# Fitting a helical minibinder to a DUF952 protein

The surface covered by the binder combines a helix and its adjoining loop with a short helical turn and a strand, offering hydrophobic side chains, charged groups and exposed backbone. It belongs to a DUF952 domain-containing protein from Litorimonas. Every structure and outcome here is computed, and nothing rests on measured binding.

Target sequence: MSEIKIAYKILTQAEWGEFIQEMEFEGTELDFEDGFIHMSAEDQVQETLHTHFTGGGTLVIVKLSLERPELDIKWEESRNGEKFPHAYSKLTMDDVLSYRKLLPDRNGRYVFEVN

Starting binder, 72 residues: RFAEEFEELVDEIREYFEENKDEMSEEEIQRMKRRIHRLIKELDDYFDDEDVQIVFRRAVRLFNEVVRELNR

Folding the sequences together gives this model.
Amino acid sequence: MSEIKIAYKILTQAEWGEFIQEMEFEGTELDFEDGFIHMSAEDQVQETLHTHFTGGGTLVIVKLSLERPELDIKWEESRNGEKFPHAYSKLTMDDVLSYRKLLPDRNGRYVFEVN
Amino acid sequence: RFAEEFEELVDEIREYFEENKDEMSEEEIQRMKRRIHRLIKELDDYFDDEDVQIVFRRAVRLFNEVVRELNR
């Protein structure tokens, strides 16, 4: 049995623009500081948005395949003892399944809806 | 819709590349890479269209095939 591995990366428009420009993604500033790329499972995206992205501008929510064998993915404990997907390798544009641009609502909050 | 126009363009570039890559100069392949890259940026402008996102992924794959040819 093989499991489909999917994760999400939340980026600013500037970070997404750089990803498209380079066709590879090595991490945000925080990712470089921590030594791996922070990502979220589907059911973790909404809390991540609420916790870390209030009051910002347009965000890009990137749906990623984790199936490429060159990816070095580890599910490690982070907030609340919950495991999150961390990439210890760069991502490529081939890893992107789809993406959405989210604007904040009138209260400065983001709502992520699957599909 | 825009997705069909973009798909035709991606298909044209792919057919030309596959037919001519052994005869193309490095300079010609670099120009093709830049053309595909510009197309990927244009497809990003229409991100809410599900059909456009399919074409986006096809363009990304073609880009990477062209890059691999440059590195041979």

The binder's second and third helices and their connecting loop face the target. All mutations are in the binder, and each mutant is built on and compared with the baseline, the best design so far.

## K41A/Q53E/R61E

What happens to binding when the binder carries K41A/Q53E/R61E?

Prediction: It probably deteriorates sharply.

No reliable pose emerges. In the baseline, binder K41 hydrogen-bonds to target Q21, which alanine cannot do. Binder Q53 bonds to the backbone of target Y99, and R61 grazes target D94. Glutamate there might repel that aspartate, but the mutations cannot be judged separately.

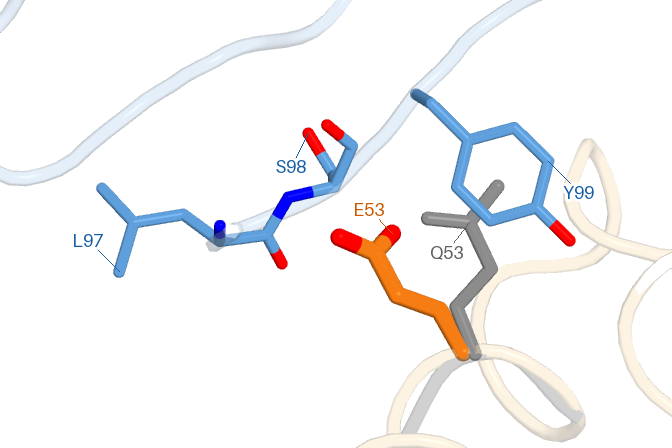
Q53E overlaid on the baseline pose near target L97, S98 and Y99, with the old side chain gray, the new one orange and target residues blue. In every panel, a dashed line is a polar contact in that particular model; only those that persist from model to model count as bonds in the text.

## I40L/R57N/F63L

Plainly put, does I40L/R57N/F63L help or harm binding?

Prediction: It harms it severely.

The complex cannot be modelled with confidence. Binder I40 and F63 normally meet target M23 from different helices, while R57 rests against target L97. Leucines preserve hydrophobicity but change shape, and asparagine has less reach, so poorer packing is plausible.

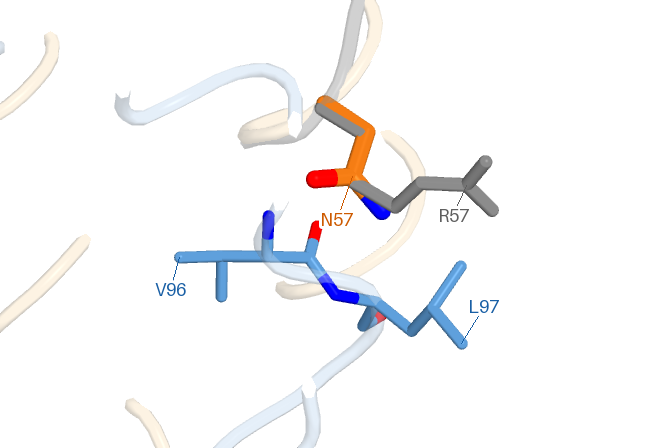
R57N overlaid on the baseline pose beside target V96 and L97.

## H37I/L43I/N64H

Is H37I/L43I/N64H likely to hurt the interaction?

Prediction: Yes, it likely does.

On helix 2, isoleucine 37 still touches target Q21 and M23 but loses histidine's hydrogen bonding to the target backbone at I20 and Q21. That may outweigh the extra packing by binder I40 and K41. Binder H64 keeps the bond to target D94, and position 43 has no lasting contact either way.

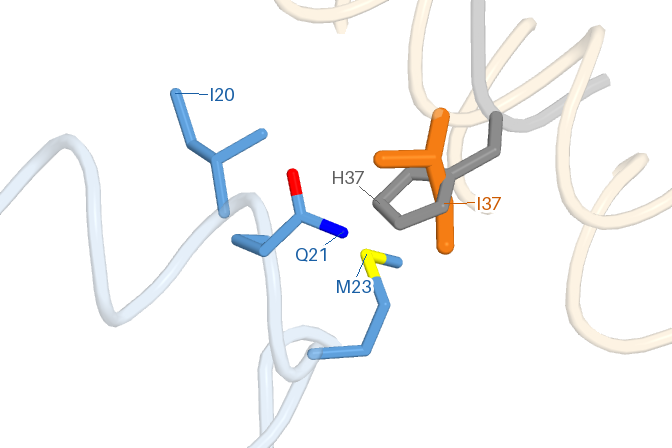
H37I with target I20, Q21 and M23.

## F56K

Which bin suits F56K: stronger binder, weaker binder or no change?

Prediction: Much weaker binder.

The model finds no dependable pose, and here a single mutation is responsible. F56, on binder helix 3, lies against target M93 and Y99. Lysine probably fails because it replaces a broad nonpolar ring with a flexible chain whose charge is costly to bury.

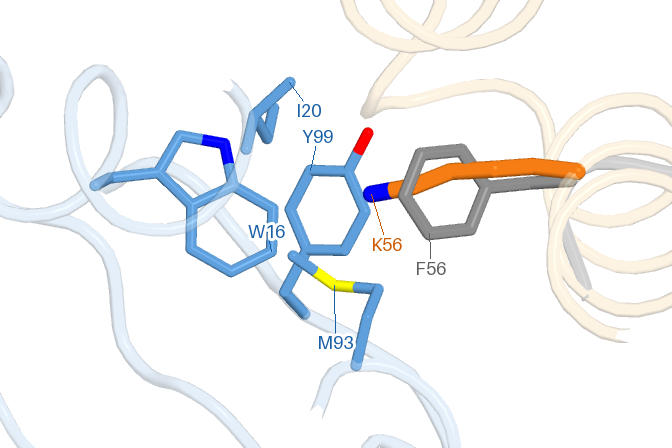
F56K overlaid on the baseline pose among target W16, I20, M93 and Y99.

## F47W/R57V/V60M

How does F47W/R57V/V60M affect the thermodynamic favourability of binding?

Prediction: It goes down steeply.

In the binder's loop, tryptophan 47 contacts target K101 and L103 instead of Y99 and R100. Valine 57 hardly reaches target L97. Methionine 60 keeps target M93 but gives up M23 and D94, and binder I40 also leaves M23. Together, these shifts suggest a looser fit.

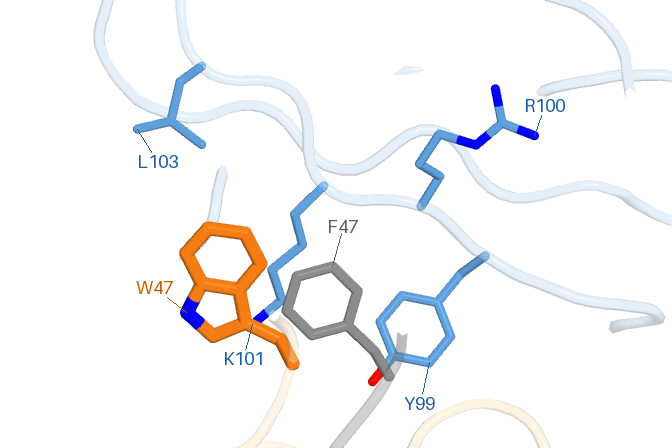
F47W with target Y99, R100, K101 and L103.

## H37T/F56W/R57V

What becomes of binding with H37T/F56W/R57V?

Prediction: It probably deteriorates greatly.

No convincing arrangement appears. Threonine may be too short for binder H37's bonds to the target backbone, tryptophan may crowd F56's place by target M93 and Y99, and valine again shortens the side chain facing target L97.

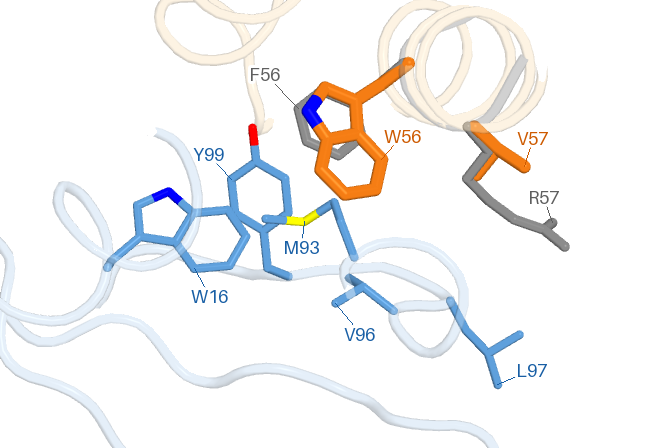
F56W and R57V overlaid on the baseline pose near target W16, M93, V96, L97 and Y99.

## N64S

Does N64S help the binder or harm it?

Prediction: It helps.

Serine, on helix 3, preserves asparagine's hydrogen bond to target D94, and binder Q53 gains packing against target Y99. A compact hydroxyl may make the bond with less strain, although the contacts do not establish why. N64S enters the baseline.

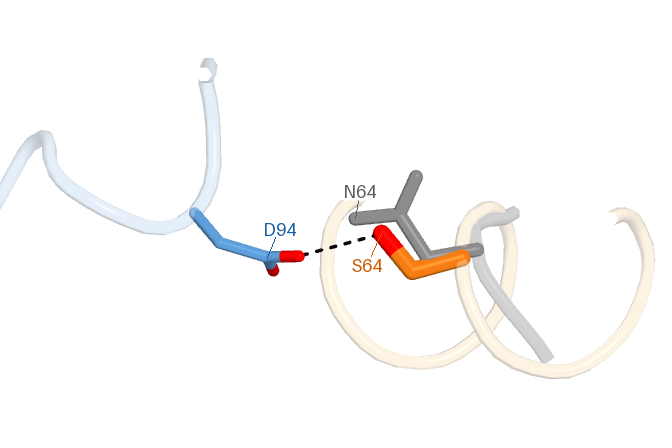
N64S beside target D94.

## H37L/D45A/E50D

Would you expect H37L/D45A/E50D to hurt the interaction?

Prediction: Yes, it likely hurts.

Leucine 37 touches target I20, Q21 and M23, but its side chain cannot hydrogen-bond to their backbone. Binder Q53 also loses its packing with target Y99. Positions 45 and 50 make no persistent target contact, leaving histidine's loss as the leading suspect.

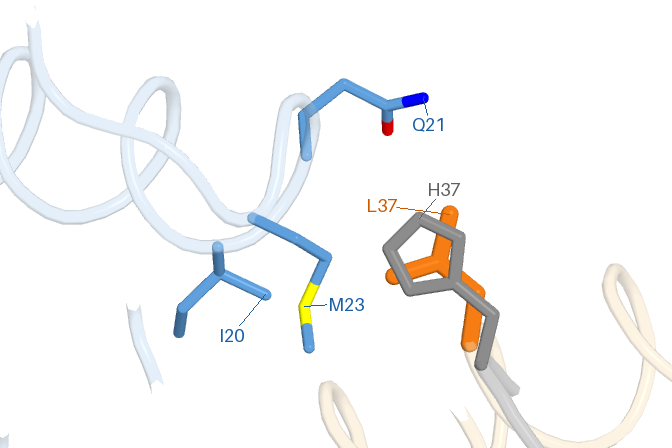
H37L with target I20, Q21 and M23.

## H37L/D44N/Q53I

Where does H37L/D44N/Q53I belong: stronger, weaker or unchanged?

Prediction: Weaker binder.

Binder position 37 again loses its backbone bonding. Asparagine 44, on helix 2, still bonds to target W16 but gives up the bond to Y99 and the salt bridge with K101. Isoleucine 53 lies against target S98 and Y99 without glutamine's backbone bond. Nonpolar contact apparently cannot repay these combined losses.

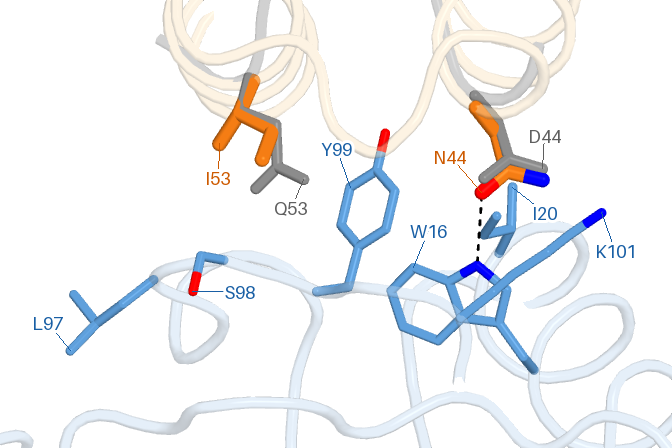
D44N and Q53I with target W16, I20, L97, S98, Y99 and K101.

## E42Q/D44N/F47P

Does binding become more or less favourable with E42Q/D44N/F47P?

Prediction: Its favourability goes up.

Binder N44 keeps target W16 and I20, and a backbone hydrogen bond with K101 replaces the salt bridge. Proline 47 abandons phenylalanine's contacts, but binder D48 now touches target Y99 and bonds to the backbone of K101, while F56 reaches target I20. Proline may reshape the loop usefully, though no mutant isolates it. Position 42 stays off the interface. All three mutations are carried forward.

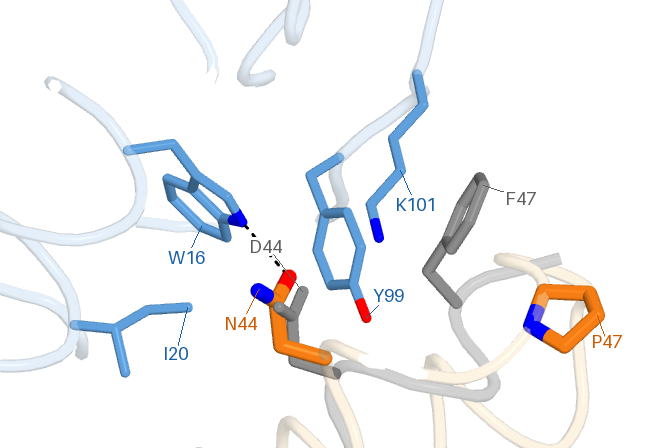
D44N and F47P with target W16, I20, Y99 and K101.

## K41E/D48S/F63I

What does K41E/D48S/F63I do to binding?

Prediction: Binding probably falls a long way.

Serine 48 preserves the loop's contacts, so the trouble likely lies elsewhere. Glutamate 41 loses the bond to target Q21, and isoleucine 63 only skims target M23. Binder I40 and V60 lose M23 too, largely uncovering that methionine.

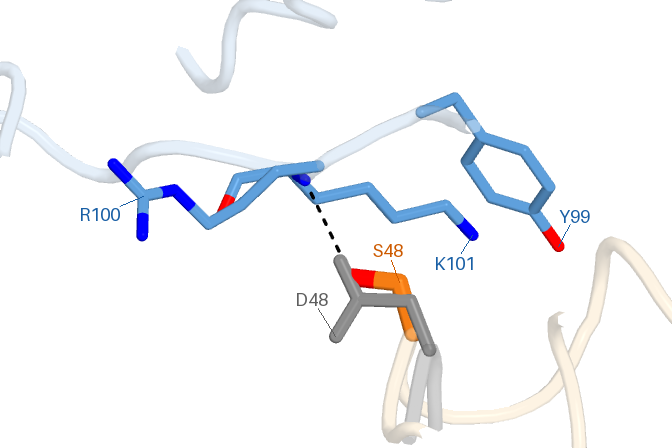
D48S with target Y99, R100 and K101.

## Q30E

In plain terms, is Q30E a help or a harm?

Prediction: Neither, really.

This helix 2 position has no stable contact with the target as either residue, so the added charge presumably faces solvent. The baseline keeps Q30.

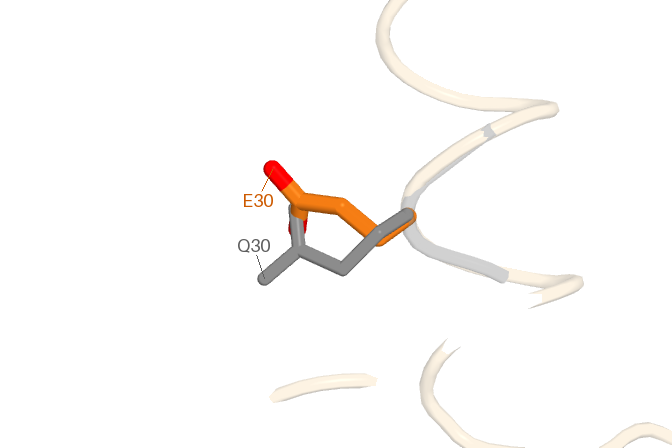
Q30E, with no target residue close enough to draw.

## F63H

Could F63H hurt the interaction?

Prediction: No, it probably stays about the same.

Histidine rests on target M23 as phenylalanine does, and binder R61 gains packing with target D94. A flat ring may be what counts here, consistent with the poor showing of mutants containing leucine or isoleucine, though those carry other changes. F63 stays.

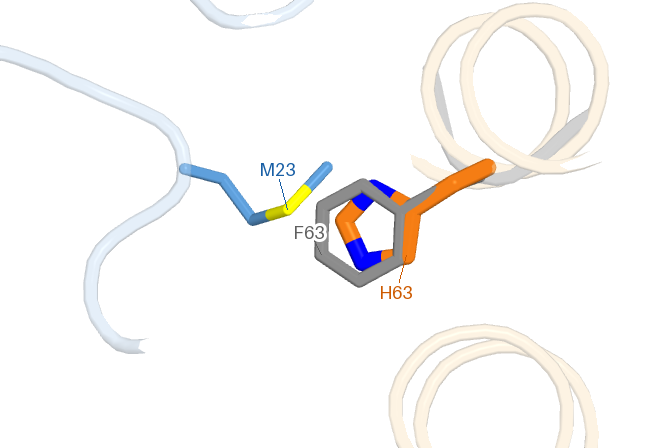
F63H against target M23.

## K41Y/F56H/R61H

Is K41Y/F56H/R61H a stronger binder, a weaker one or no different?

Prediction: Far weaker.

Its placement on the target is uncertain. In the baseline, binder F56 spans target W16, I20, M93 and Y99, a pocket that histidine may be too small and polar to fill. The other mutations endanger binder K41's bond to target Q21 and R61's salt bridge with target D94.

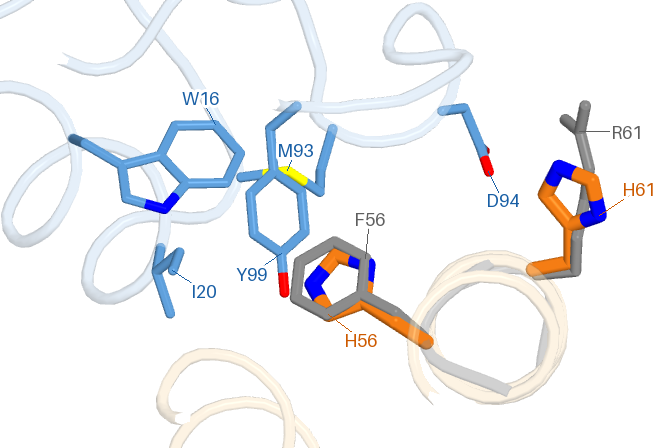
F56H and R61H overlaid on the baseline pose near target W16, I20, M93, D94 and Y99.

## D48V/Q53N/E65A

How is the favourability of binding affected by D48V/Q53N/E65A?

Prediction: It goes up.

Valine 48 trades a backbone hydrogen bond for broader packing along target Y99, R100 and K101, whose ring and long carbon chains can suit a nonpolar neighbour. Asparagine 53 stops packing against target Y99 but retains the bond to its backbone. Position 65 has no regular target contact. The credit cannot be divided, and all three join the baseline.

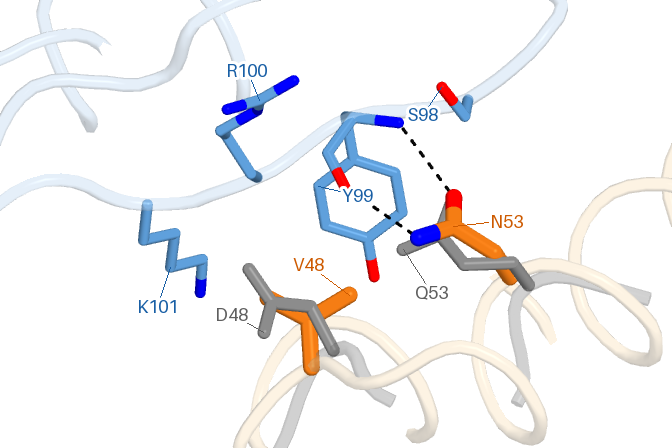
D48V and Q53N with target S98, Y99, R100 and K101.

## L43N/F56T/V60F

What happens to binding with L43N/F56T/V60F?

Prediction: It probably deteriorates badly.

No trustworthy pose results. Threonine likely underfills binder F56's pocket, while phenylalanine may overfill V60's space among target M23, M93 and D94. Binder L43 only brushes target Y99, but asparagine there could disturb the binder's own fold.

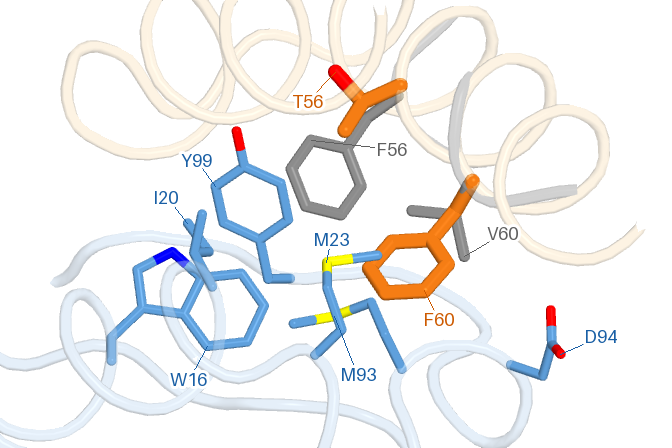
V60F and F56T overlaid on the baseline pose among target W16, I20, M23, M93, D94 and Y99.

## The resulting design

The best design carries E42Q/D44N/F47P/D48V/Q53N/N64S/E65A. It is predicted to bind far better than the start, with a confidently modelled interface.

Final sequence: RFAEEFEELVDEIREYFEENKDEMSEEEIQRMKRRIHRLIKQLNDYPVDEDVNIVFRRAVRLFSAVVRELNR

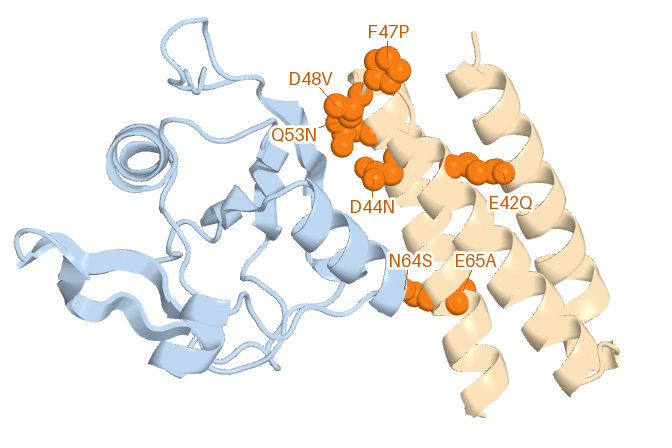
The final complex, with the target pale blue, the binder pale orange and side chains that differ from the start as orange spheres.

## What this target wants

The predictions favor a nonpolar centre: phenylalanine at binder position 56 against target W16, I20, M93 and Y99, with compact V60 alongside. Binder I40, V60 and a ring at 63, either phenylalanine or histidine, cover target M23.

Around that centre, they favor polar partners. Binder H37 bonds to the target backbone at I20 and Q21, K41 to target Q21, N44 to target W16, and N53 to the backbone of target Y99. Binder R61 and S64 meet target D94 with a positive charge and a small hydroxyl. In the loop, the favored combination includes P47 and V48, with valine lying along the target's strand.

The predictions discourage lysine at 56 most directly. Evidence from combined mutations also argues against other replacements for F56, bulk at 60, aliphatic residues at 37 or 63, and trading away the positive side chains at 41 and 61.